# Designing a minibinder against RsfS, mutation by mutation

The target is the ribosomal silencing factor RsfS from Pseudomonadota.

Target sequence: MKSSSSPEHTPPSVPNPTSLQRWVSNPSLLAQTVIQALEDIKAKDIEQLEVRTLTSLFDTLIIASADSTRQTRALARHVEDQVRALGAPILSTEGQHSGEWILVDLGSVIVHIMQPAVRTYYDLTTLWQRPGNRPEAPPRAA

Starting binder sequence: SLKRLIAAIIVLVLLEMGLPEEIAENIDEAADYFMETIKENSEIGKMTPSELAQKFKELINKKKQ

The predicted pose of the binder on its target:
């Protein structure tokens, strides 16, 4: 009758049931899980952006690229599987059918998985990596 | 929820439009405004992130005029 005990404990050697609770009180564990899932399926150009100053609706944006819609779908599915294994909720997954831009809403973390052409069109990575990054260069020439 | 989806897309689109950070401080209000504007579209909830992003860019371009 002990079938429920093994998935509660992540493999890290510490036999501590509070490991499942860490994602609730530590959003970086959720983000780390997503990053690892994206690396497992060989996503490209993975970026993590803290966006708490921009909106109250979520804290962290993770963006990654993949060349084909088959790979973008595989990435999204693996992210979902790993997040579920952590015991964290998945609020929605959007765009999986089309595959050029898939959005996975995990609550405090938003994951964007995009083909490179779509990502180049909406390049966020230079805006938030450093203060004074290119976003103010010629933005008035809208 | 729809607001969360819209806000997630707005954050990405703002970088393409080159909007200043002071507009970015109003993402939650921008999401509410966008939701009200697209409520006339009976296909809400069926749009992909790409389709929503395109609608947001159209709205921003109209507002600049």
């Amino acid at each position: 009758m002990k079938s429920s005990s093994s998935p509660e404990h992540t493999p890290p050697s510490v036999p501590n049931p509070t490991s499942l609770q860490r994602w609730v009180s530590n959003p970086s564990l959720l983000a780390q899980t997503v990053i690892q899932a994206l690396e497992d399926i060989k996503a490209k150009d993975i970026e993590q952006l803290e966006v708490r100053t921009l909106t109250s609706l979520f804290d962290t944006l993770i963006i990654a690229s993949a060349d084909s819609t088959r790979q973008t779908r595989a990435l999204a599915r693996h992210v979902e599987d790993q997040v579920r294994a952590l015991g964290a909720p998945i609020l929605s997954t959007e765009g999986q059918h089309s595959g050029e831009w898939i959005l996975v809403d995990l609550g405090s973390v938003i994951v964007h998985i995009m083909q490179p052409a779509v990502r180049t069109y909406y390049d966020l990575t230079t805006l938030w990596q450093r203060p004074g990054n290119r976003p103010e260069a010629p933005p008035r020439a809208a | 929820s729809l607001k969360r989806l819209i806000a997630a897309i707005i954050v990405l689109v703002l970088l393409e439009m080159g909007l200043p950070e002071e507009i970015a401080e109003n993402i939650d209000e921008a999401a509410d405004y966008f939701m009200e504007t697209i409520k006339e579209n009976s296909e809400i909830g069926k749009m992909t992130p790409s389709e929503l992003a395109q609608k947001f860019k159209e709205l921003i371009n109209k507002k600049k005029q």

All structures and changes in binding described here come from computation, not measurement.

## 1. p.Leu5Glu + p.Glu16Arg

Both mutations fall in the binder's first helix, where Leu5 rests against target Glu94 and Leu103, and Glu16 against target Tyr121. In the prediction, the pair appears to impair binding severely, so the starting design remains the parent.

No reliable binding pose emerges. A glutamate near target Glu94 could be repelled, but the charge reversal at binder position 16 may also contribute.

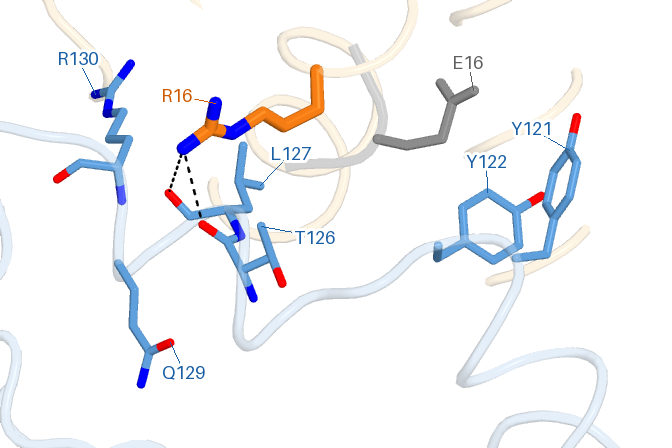
The binder's p.Glu16Arg near target Tyr121, Tyr122 and Leu127, with the old side chain gray, the new one orange and target residues blue. Only one of the repeated predictions is pictured each time, with dashes for its possible hydrogen bonds; the discussion ignores those that don't recur across predictions.

## 2. p.Ile9Val + p.Ser50Leu

Binder Ile9, in the first helix, leans on target Trp101, while binder Ser50, in the third, hydrogen-bonds to target Glu100. Once these mutations are introduced, the binder is predicted to bind more tightly, and this candidate becomes the parent.

Val9 only grazes target Trp101 and Leu103, whereas Leu50 lies against target Glu100 and Trp101. Covering the tryptophan ring with leucine plausibly outweighs losing a hydrogen bond, though neither mutation is tested alone.

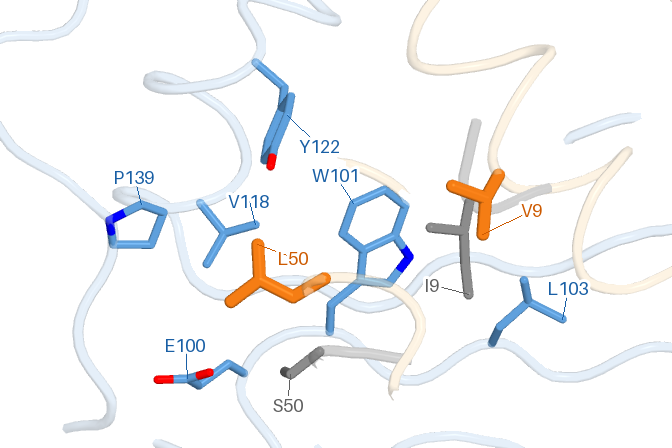
The binder's p.Ser50Leu and p.Ile9Val beside target Glu100, Trp101 and Leu103.

## 3. p.Val11Lys + p.Leu12Thr

In the binder's first helix, Val11 touches target Phe58, and Leu12 sits among target Trp101, His112 and Leu124. As a variant of the parent, this candidate is a weaker predicted binder and is set aside.

Lys11 moves to target Trp128, and Thr12 to target Tyr122, Leu124 and Leu127. Binder Ala8 also loses target Ile110. Charged and polar side chains probably suit this largely nonpolar surface less well than those they replace.

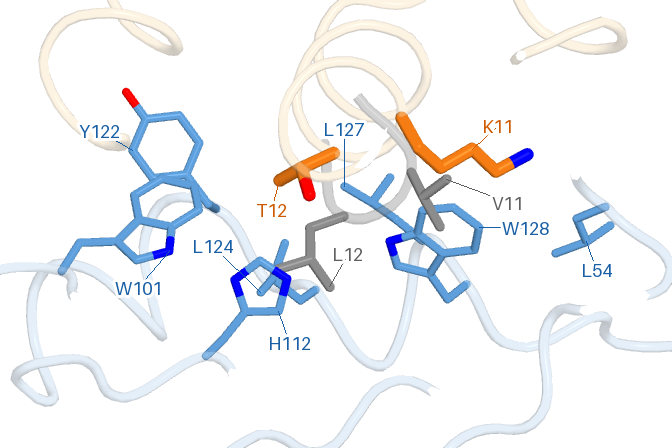
The binder's p.Leu12Thr and p.Val11Lys with target Trp101, His112, Leu124 and Trp128.

## 4. p.Glu16His + p.Gly18Ala

Binder Glu16 now lies against target Tyr122 and Leu127, and Gly18, in the following loop, just brushes that leucine. With these mutations, the modelled association seems to deteriorate, and the parent stays.

His16 hydrogen-bonds to the backbone of target Tyr121, Ala18 makes no lasting contact, and binder Arg4 loses target Leu91. Glycine allows backbone angles that are costly for alanine, so the loop may be strained, but the contacts do not settle the cause.

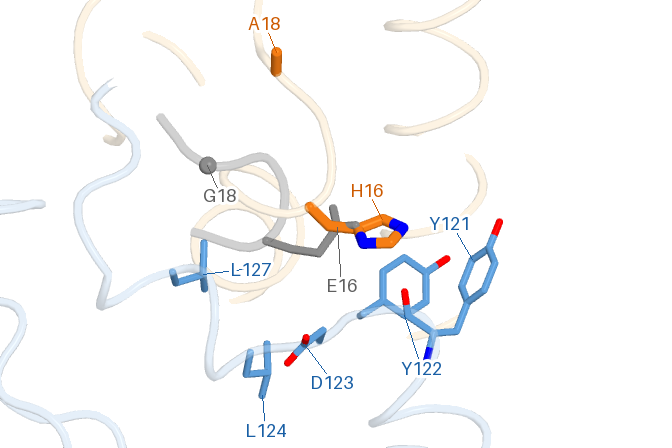
The binder's p.Glu16His and p.Gly18Ala near target Tyr121, Tyr122 and Leu127.

## 5. p.Val11Trp + p.Pro49Gly

Binder Val11 contacts target Phe58, and Pro49, in the binder's third helix, rests on target Glu94, Trp101 and Leu103. The mutations appear to impair predicted binding greatly, and neither is kept.

The binder changes position. Trp11 meets target Leu127, Arg130 and Asn133, Gly49 makes a backbone hydrogen bond to target Glu94, and binder Leu12 loses target Trp101. Tryptophan may be too large for the valine's site, while glycine gives up proline's rigidity and nonpolar surface.

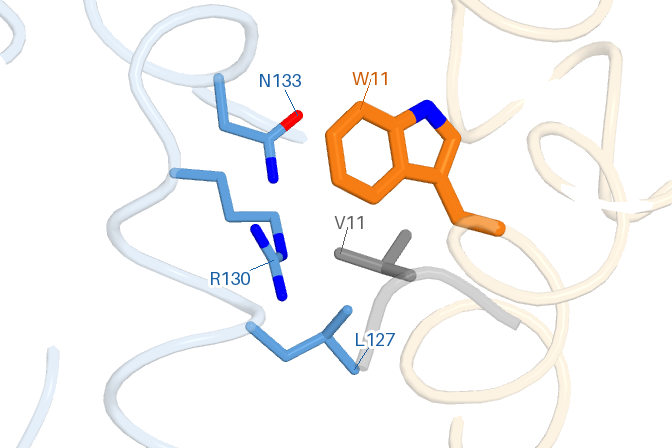
The binder's p.Val11Trp with target Leu127, Arg130 and Asn133, the old binder superimposed on the new pose.

## 6. p.Leu5Arg + p.Ala8Val

Binder Leu5 touches target Glu94 and Leu103. About a helical turn later, Ala8 nestles against target Phe58, Leu103 and Ile110. Once both are replaced, the design becomes a far weaker binder in the model, so the parent is retained.

Arg5 forms a salt bridge with target Glu94. Val8 keeps alanine's neighbors and shows a backbone hydrogen bond to target His112. These favorable-looking contacts do not explain the loss, although a branched valine could crowd a space that fits a methyl group.

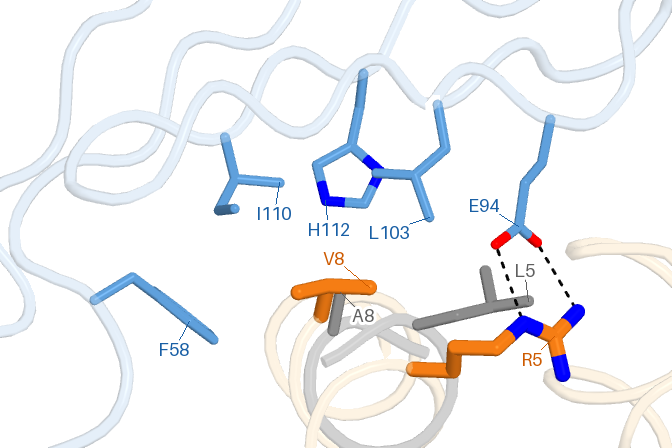
The binder's p.Ala8Val and p.Leu5Arg with target Phe58, Glu94, Leu103, Ile110 and His112.

## 7. p.Ala7Val + p.Glu16His

In the first helix, binder Ala7 touches target Phe58, and Glu16 touches target Tyr122 and Leu127. Compared with the parent, this candidate is a stronger predicted binder, and both mutations carry forward.

Val7 reaches target Thr55 and Leu57 as well as Phe58, while His16 lightly contacts target Tyr122 and Asp123. Binder Val9 settles onto target Trp101, though binder Ile27 and Asp28 lose packing against target Thr55. Since His16 also appears in the weaker candidate 4, valine's extra nonpolar surface is the likelier benefit, but this remains an inference.

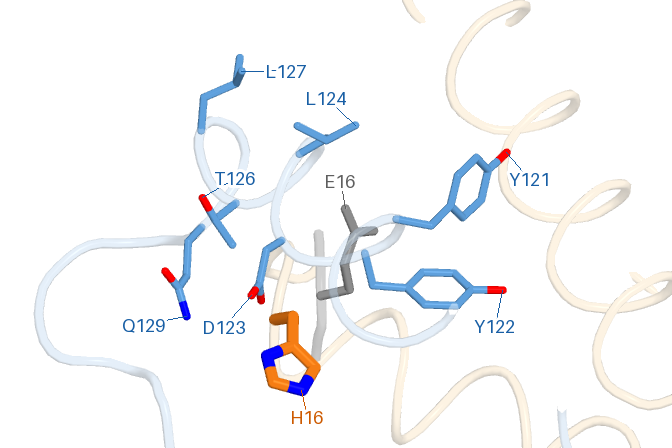
The binder's p.Glu16His near target Tyr122, Asp123 and Leu127.

## 8. p.Leu12Arg + p.Leu50Gln

Binder Leu12 sits among target Ile63, Trp101, His112 and Met114, and binder Leu50 covers target Glu100 and Trp101. With these mutations, the computed association seems to deteriorate sharply, leaving the parent in place.

Arg12 leaves its pocket and only skims target Leu127. Gln50 has just faint contacts, including those with its former partners. Both leucines around target Trp101 give way to polar side chains that are costly to bury, which probably loosens this patch.

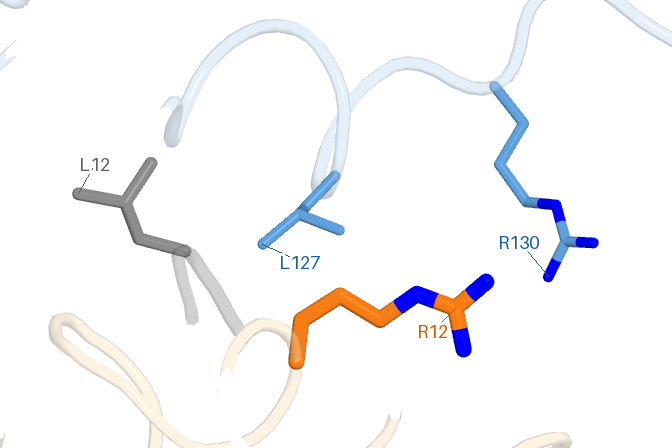
The binder's p.Leu12Arg with target Leu127 and Arg130, the old binder superimposed on the new pose.

## 9. p.Leu15Arg + p.Pro49Ala

Leu15, late in the binder's first helix, touches target Leu54, and binder Pro49 touches target Glu94 and Trp101. The pair appears to impair modelled binding severely and is discarded.

The complex has no dependable pose from which to read contacts. Losing a leucine-to-leucine contact, losing the proline ring beside target Trp101, or both could be responsible.

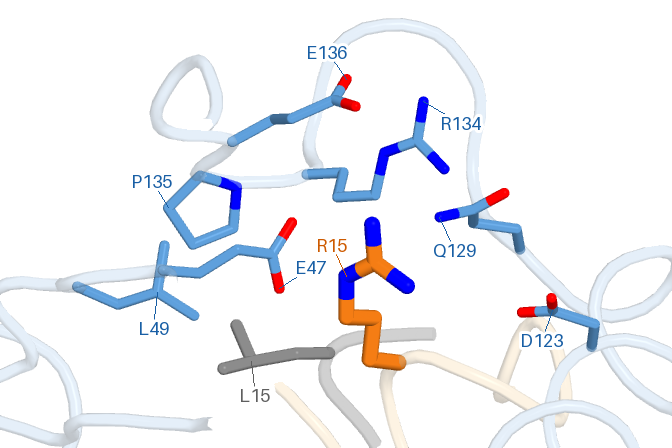
The binder's p.Leu15Arg near target Glu47, Leu49 and Asp123, the variant superimposed on the parent's pose.

## 10. p.Leu5Lys + p.Val11Ile

Binder Leu5 lies against target Glu94 and Leu103, and binder Val11 against target Phe58 and Leu61. Once these mutations are introduced, the design becomes a tighter predicted binder and takes over as the parent.

Lys5 forms a salt bridge with target Glu94. Ile11 keeps valine's partners and adds target Val51 and Leu54, suggesting that one more carbon fills the hydrophobic patch better. In the second helix, binder Asp28 gains packing on target Thr55 and a hydrogen bond to target Ser56. The salt bridge cannot be assumed to explain the gain, since Arg5 makes one in the much weaker candidate 6.

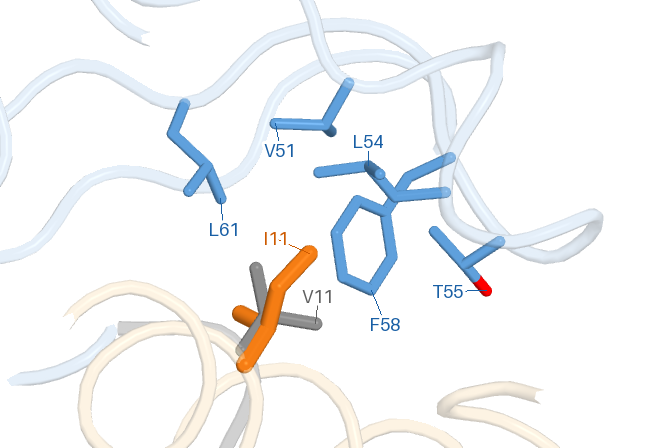
The binder's p.Val11Ile among target Val51, Leu54, Phe58 and Leu61.

## 11. p.Leu15Tyr + p.Gln54Lys

Binder Leu15 contacts target Leu54, and Gln54, in the binder's third helix, makes a backbone hydrogen bond with target Tyr122. As a variant of the parent, this candidate is computed to bind more weakly and is dropped.

Tyr15 lies on target Leu49 instead, and Lys54 barely reaches target Tyr122. Binder His16 loses the hydrogen bond and packing it has with target Asp123 in the parent. The aromatic ring may fit poorly in leucine's place, though the lysine could share the blame.

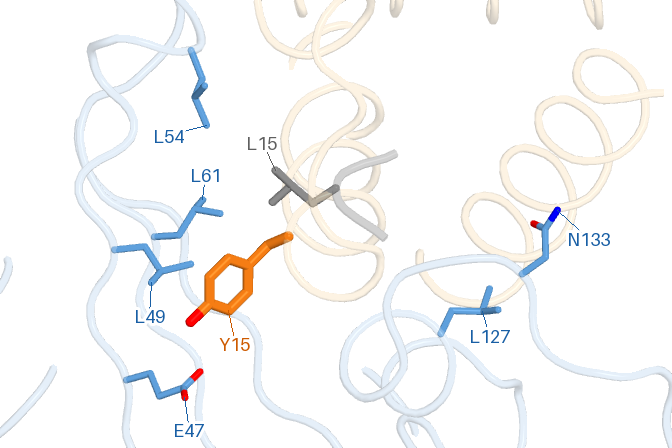
The binder's p.Leu15Tyr near target Leu49, Leu54 and Leu61.

## 12. p.Asp28Glu + p.Lys64Arg

Binder Asp28 hydrogen-bonds to target Thr55 and to both the side chain and backbone of target Ser56. Lys64, near the binder's C-terminus, has no persistent target contact. With these mutations, the predicted association seems to hold, and the parent is unchanged.

Glu28 preserves the hydrogen bonds and also touches target Leu57, while Arg64 stays clear of the target. This target loop apparently accepts a carboxylate on either length of side chain.

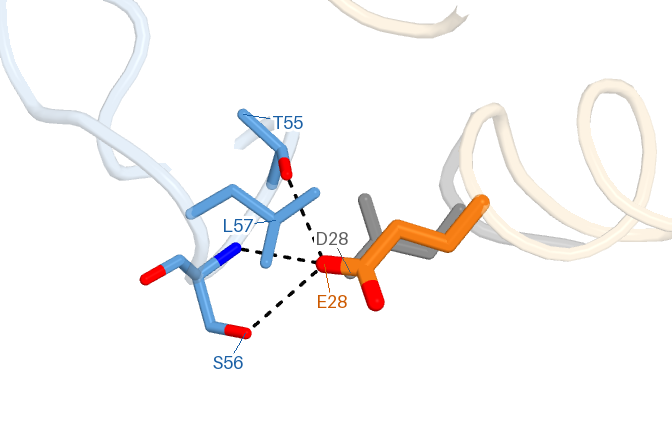
The binder's p.Asp28Glu beside target Thr55, Ser56 and Leu57.

## 13. p.Lys3Arg + p.Ala53Asn

Lys3, early in the binder's first helix, rests on target Leu57, and Ala53, in the third, on target Trp101 and Tyr122. These mutations appear to impair binding in the prediction, so neither carries forward.

Both new residues keep those partners, and Asn53 adds a hydrogen bond to target Tyr122. However, the binder shifts and its His16 loses target Asp123. A larger, polar residue against the aromatic rings may cost more than its hydrogen bond repays.

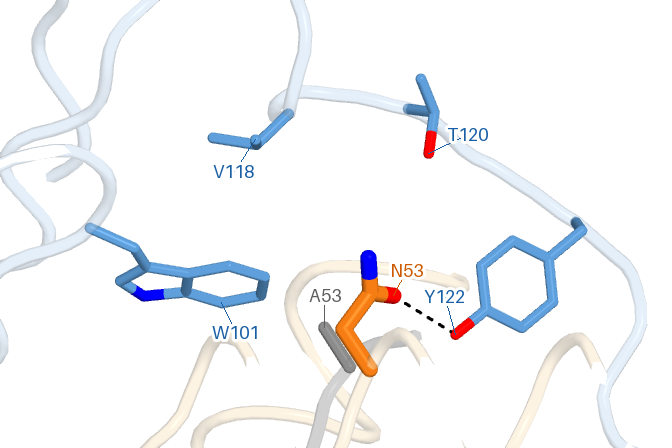
The binder's p.Ala53Asn with target Trp101 and Tyr122, the old binder superimposed on the new pose.

## 14. p.Leu12Ala + p.Ile23Tyr

Binder Leu12 is surrounded by target Ile63, Trp101, His112 and Leu124, whereas Ile23, in a binder loop, has no steady partner on the target. Once both are mutated, the binder is expected to be much weaker, and the parent stands.

Ala12 reaches only target Trp101 and His112, and Tyr23 finds no lasting contact. The pose moves, separating binder Ile11 from target Val51. An underfilled pocket is the simplest explanation, although tyrosine could also disturb the binder's fold.

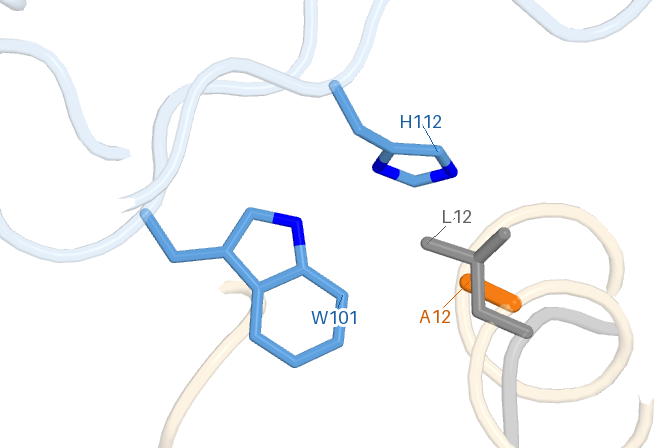
The binder's p.Leu12Ala with target Trp101 and His112, the old binder superimposed on the new pose.

## 15. p.Leu15Tyr + p.Glu25Asp

Binder Leu15 touches target Leu54, while the binder's loop residue Glu25 makes no stable target contact. Relative to the parent, this candidate is a far weaker predicted binder and is not adopted.

Tyr15 again moves to target Leu49, and Asp25 remains off the interface. In the shifted pose, binder Leu12 trades target Leu124 for Met114, and binder Asp28 loses a hydrogen bond to target Ser56. Sharing Tyr15 with candidate 11 strengthens the suspicion that the ring fits badly.

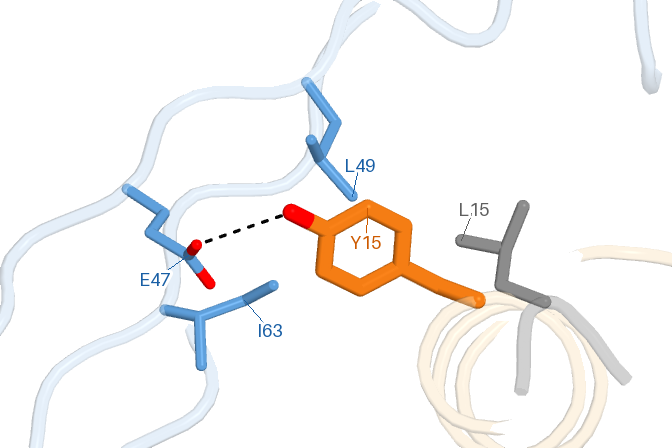
The binder's p.Leu15Tyr with target Glu47, Leu49 and Ile63, the old binder superimposed on the new pose.

## 16. p.Val13Ile + p.Leu15Phe

In the first helix, binder Val13 grazes target Leu124, and Leu15 meets target Leu54. With these mutations, the modelled association seems to deteriorate greatly, so the parent remains.

Ile13 has no consistent contact, and Phe15 lies against target Glu47 and Leu49. The binder shifts, losing the His16 hydrogen bond to target Asp123 and the Leu50 contact with target Glu100. Phenylalanine lacks tyrosine's hydroxyl yet behaves similarly, which suggests that ring size or shape is the difficulty.

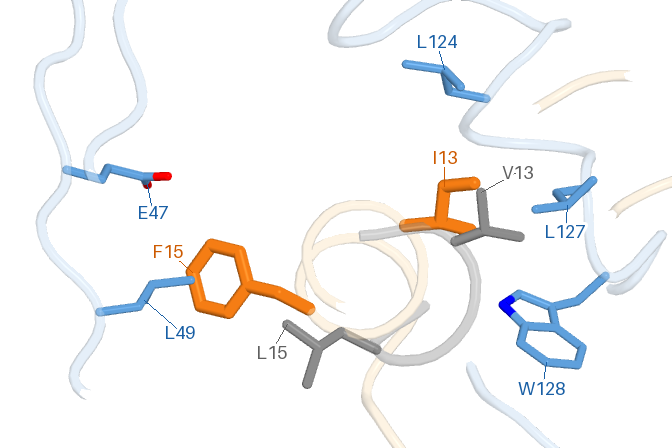
The binder's p.Leu15Phe and p.Val13Ile with target Glu47, Leu49 and Leu124, the old binder superimposed on the new pose.

## 17. p.Lys3Leu + p.Ile11Asp

Binder Lys3 touches target Leu57, and binder Ile11 fits among target Val51, Leu54, Phe58 and Leu61. The pair appears to impair computed binding greatly and is left behind.

Leu3 keeps its contact, but Asp11 hardly touches isoleucine's partners. The aspartate is the likely cause, as it brings a short, charged side chain to a patch of nonpolar residues.

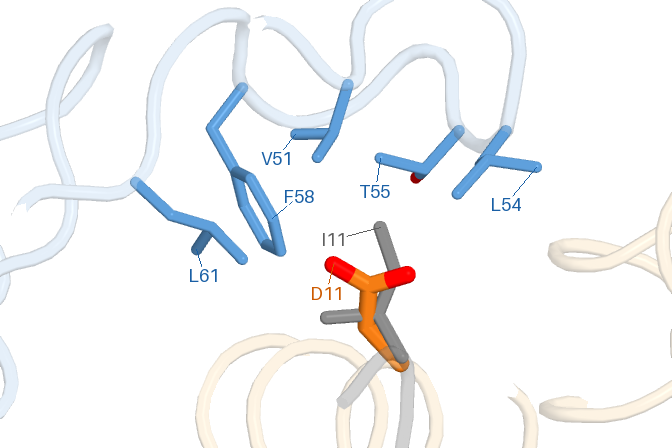
The binder's p.Ile11Asp among target Val51, Leu54, Phe58 and Leu61.

## 18. p.Lys5Arg + p.Asp28His

Binder Lys5 forms a salt bridge with target Glu94, and binder Asp28 hydrogen-bonds to target Thr55 and Ser56. Once these mutations are introduced, the design becomes a weaker predicted binder, and the parent is kept.

Arg5 preserves the salt bridge. His28 bonds to target Thr55 and touches target Leu57, but loses target Ser56. Histidine probably cannot reproduce the hydrogen bonds of aspartate or glutamate, although Arg5, now present in two weaker candidates, may contribute.

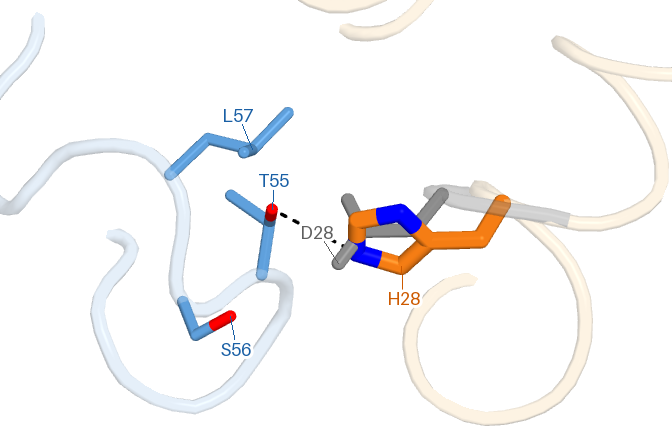
The binder's p.Asp28His beside target Thr55, Ser56 and Leu57.

## 19. p.Ala8Phe + p.Ile27Phe

Binder Ala8 sits against target Phe58, Leu103 and Ile110, with a backbone hydrogen bond to target His112. Ile27, in the binder's second helix, brushes target Leu54. As a variant of the parent, this candidate is a much weaker binder in the prediction and is not retained.

Phe27 rests on target Leu54, and Phe8 extends to target Asp105 but loses the hydrogen bond. Binder Arg4 loses its backbone bond to target Leu57 and its packing on target Gly107, and binder Val7 loses target Thr55. The ring at position 8 may wedge the helix away, consistent with the crowding suspected for valine.

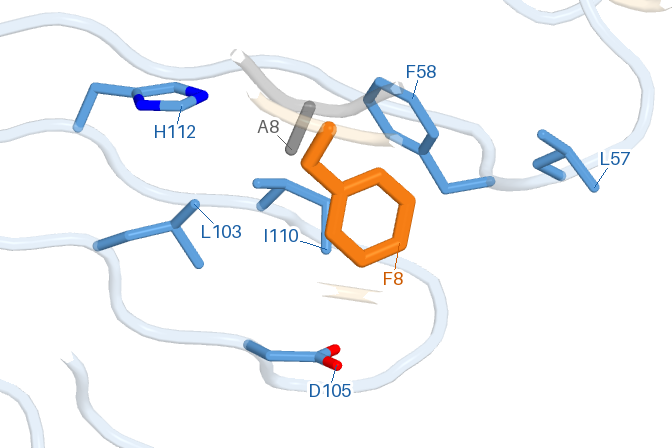
The binder's p.Ala8Phe among target Phe58, Leu103, Asp105, Ile110 and His112.

## The final design and what RsfS wants from a binder

Candidate 10 is the best design overall, carrying p.Leu5Lys + p.Ala7Val + p.Ile9Val + p.Val11Ile + p.Glu16His + p.Ser50Leu. Its interface is modelled with confidence, and it is predicted to bind far better than the starting design.

Final binder sequence: SLKRKIVAVIILVLLHMGLPEEIAENIDEAADYFMETIKENSEIGKMTPLELAQKFKELINKKKQ

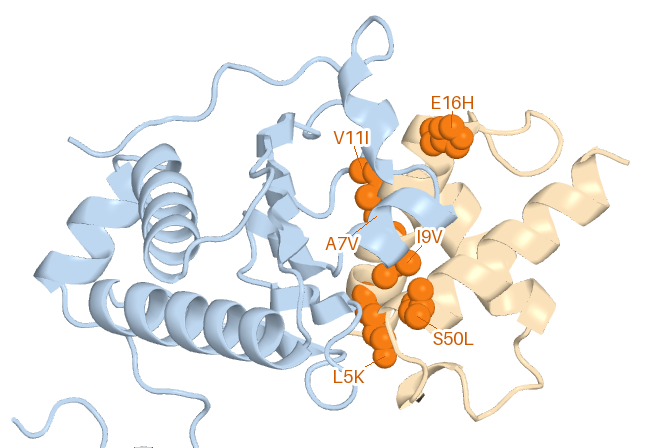
The final complex, with the target pale blue, the binder pale orange and side chains that differ from the start shown as orange spheres.

Because mutations come in pairs, preferences at single positions are inferences. The predictions favor a first helix with closely fitted aliphatic side chains. Binder Val7 and Ile11 cover the patch around target Phe58, Leu12 fills the pocket by target Trp101 and His112, and Leu15 meets target Leu54. Binder position 8 appears best kept as small as alanine. Binder Val9 and the third helix's Pro49, Leu50 and Ala53 add nonpolar cover over target Trp101.

Around this core, the predictions favor complementary polar groups. Binder Arg4, never varied, pairs with target Asp105, Lys5 with target Glu94, and His16 with target Asp123. Either aspartate or glutamate at binder position 28 serves target Thr55 and Ser56.

The predictions disfavor charged residues at binder positions 11, 12 and 15, aromatic rings at 8, 11 and 15, shrinking Leu12, replacing Pro49, and swapping Leu50 or Ala53 for polar amides. In these models, an added hydrogen bond or salt bridge does not appear to make up for a poorly fitted core.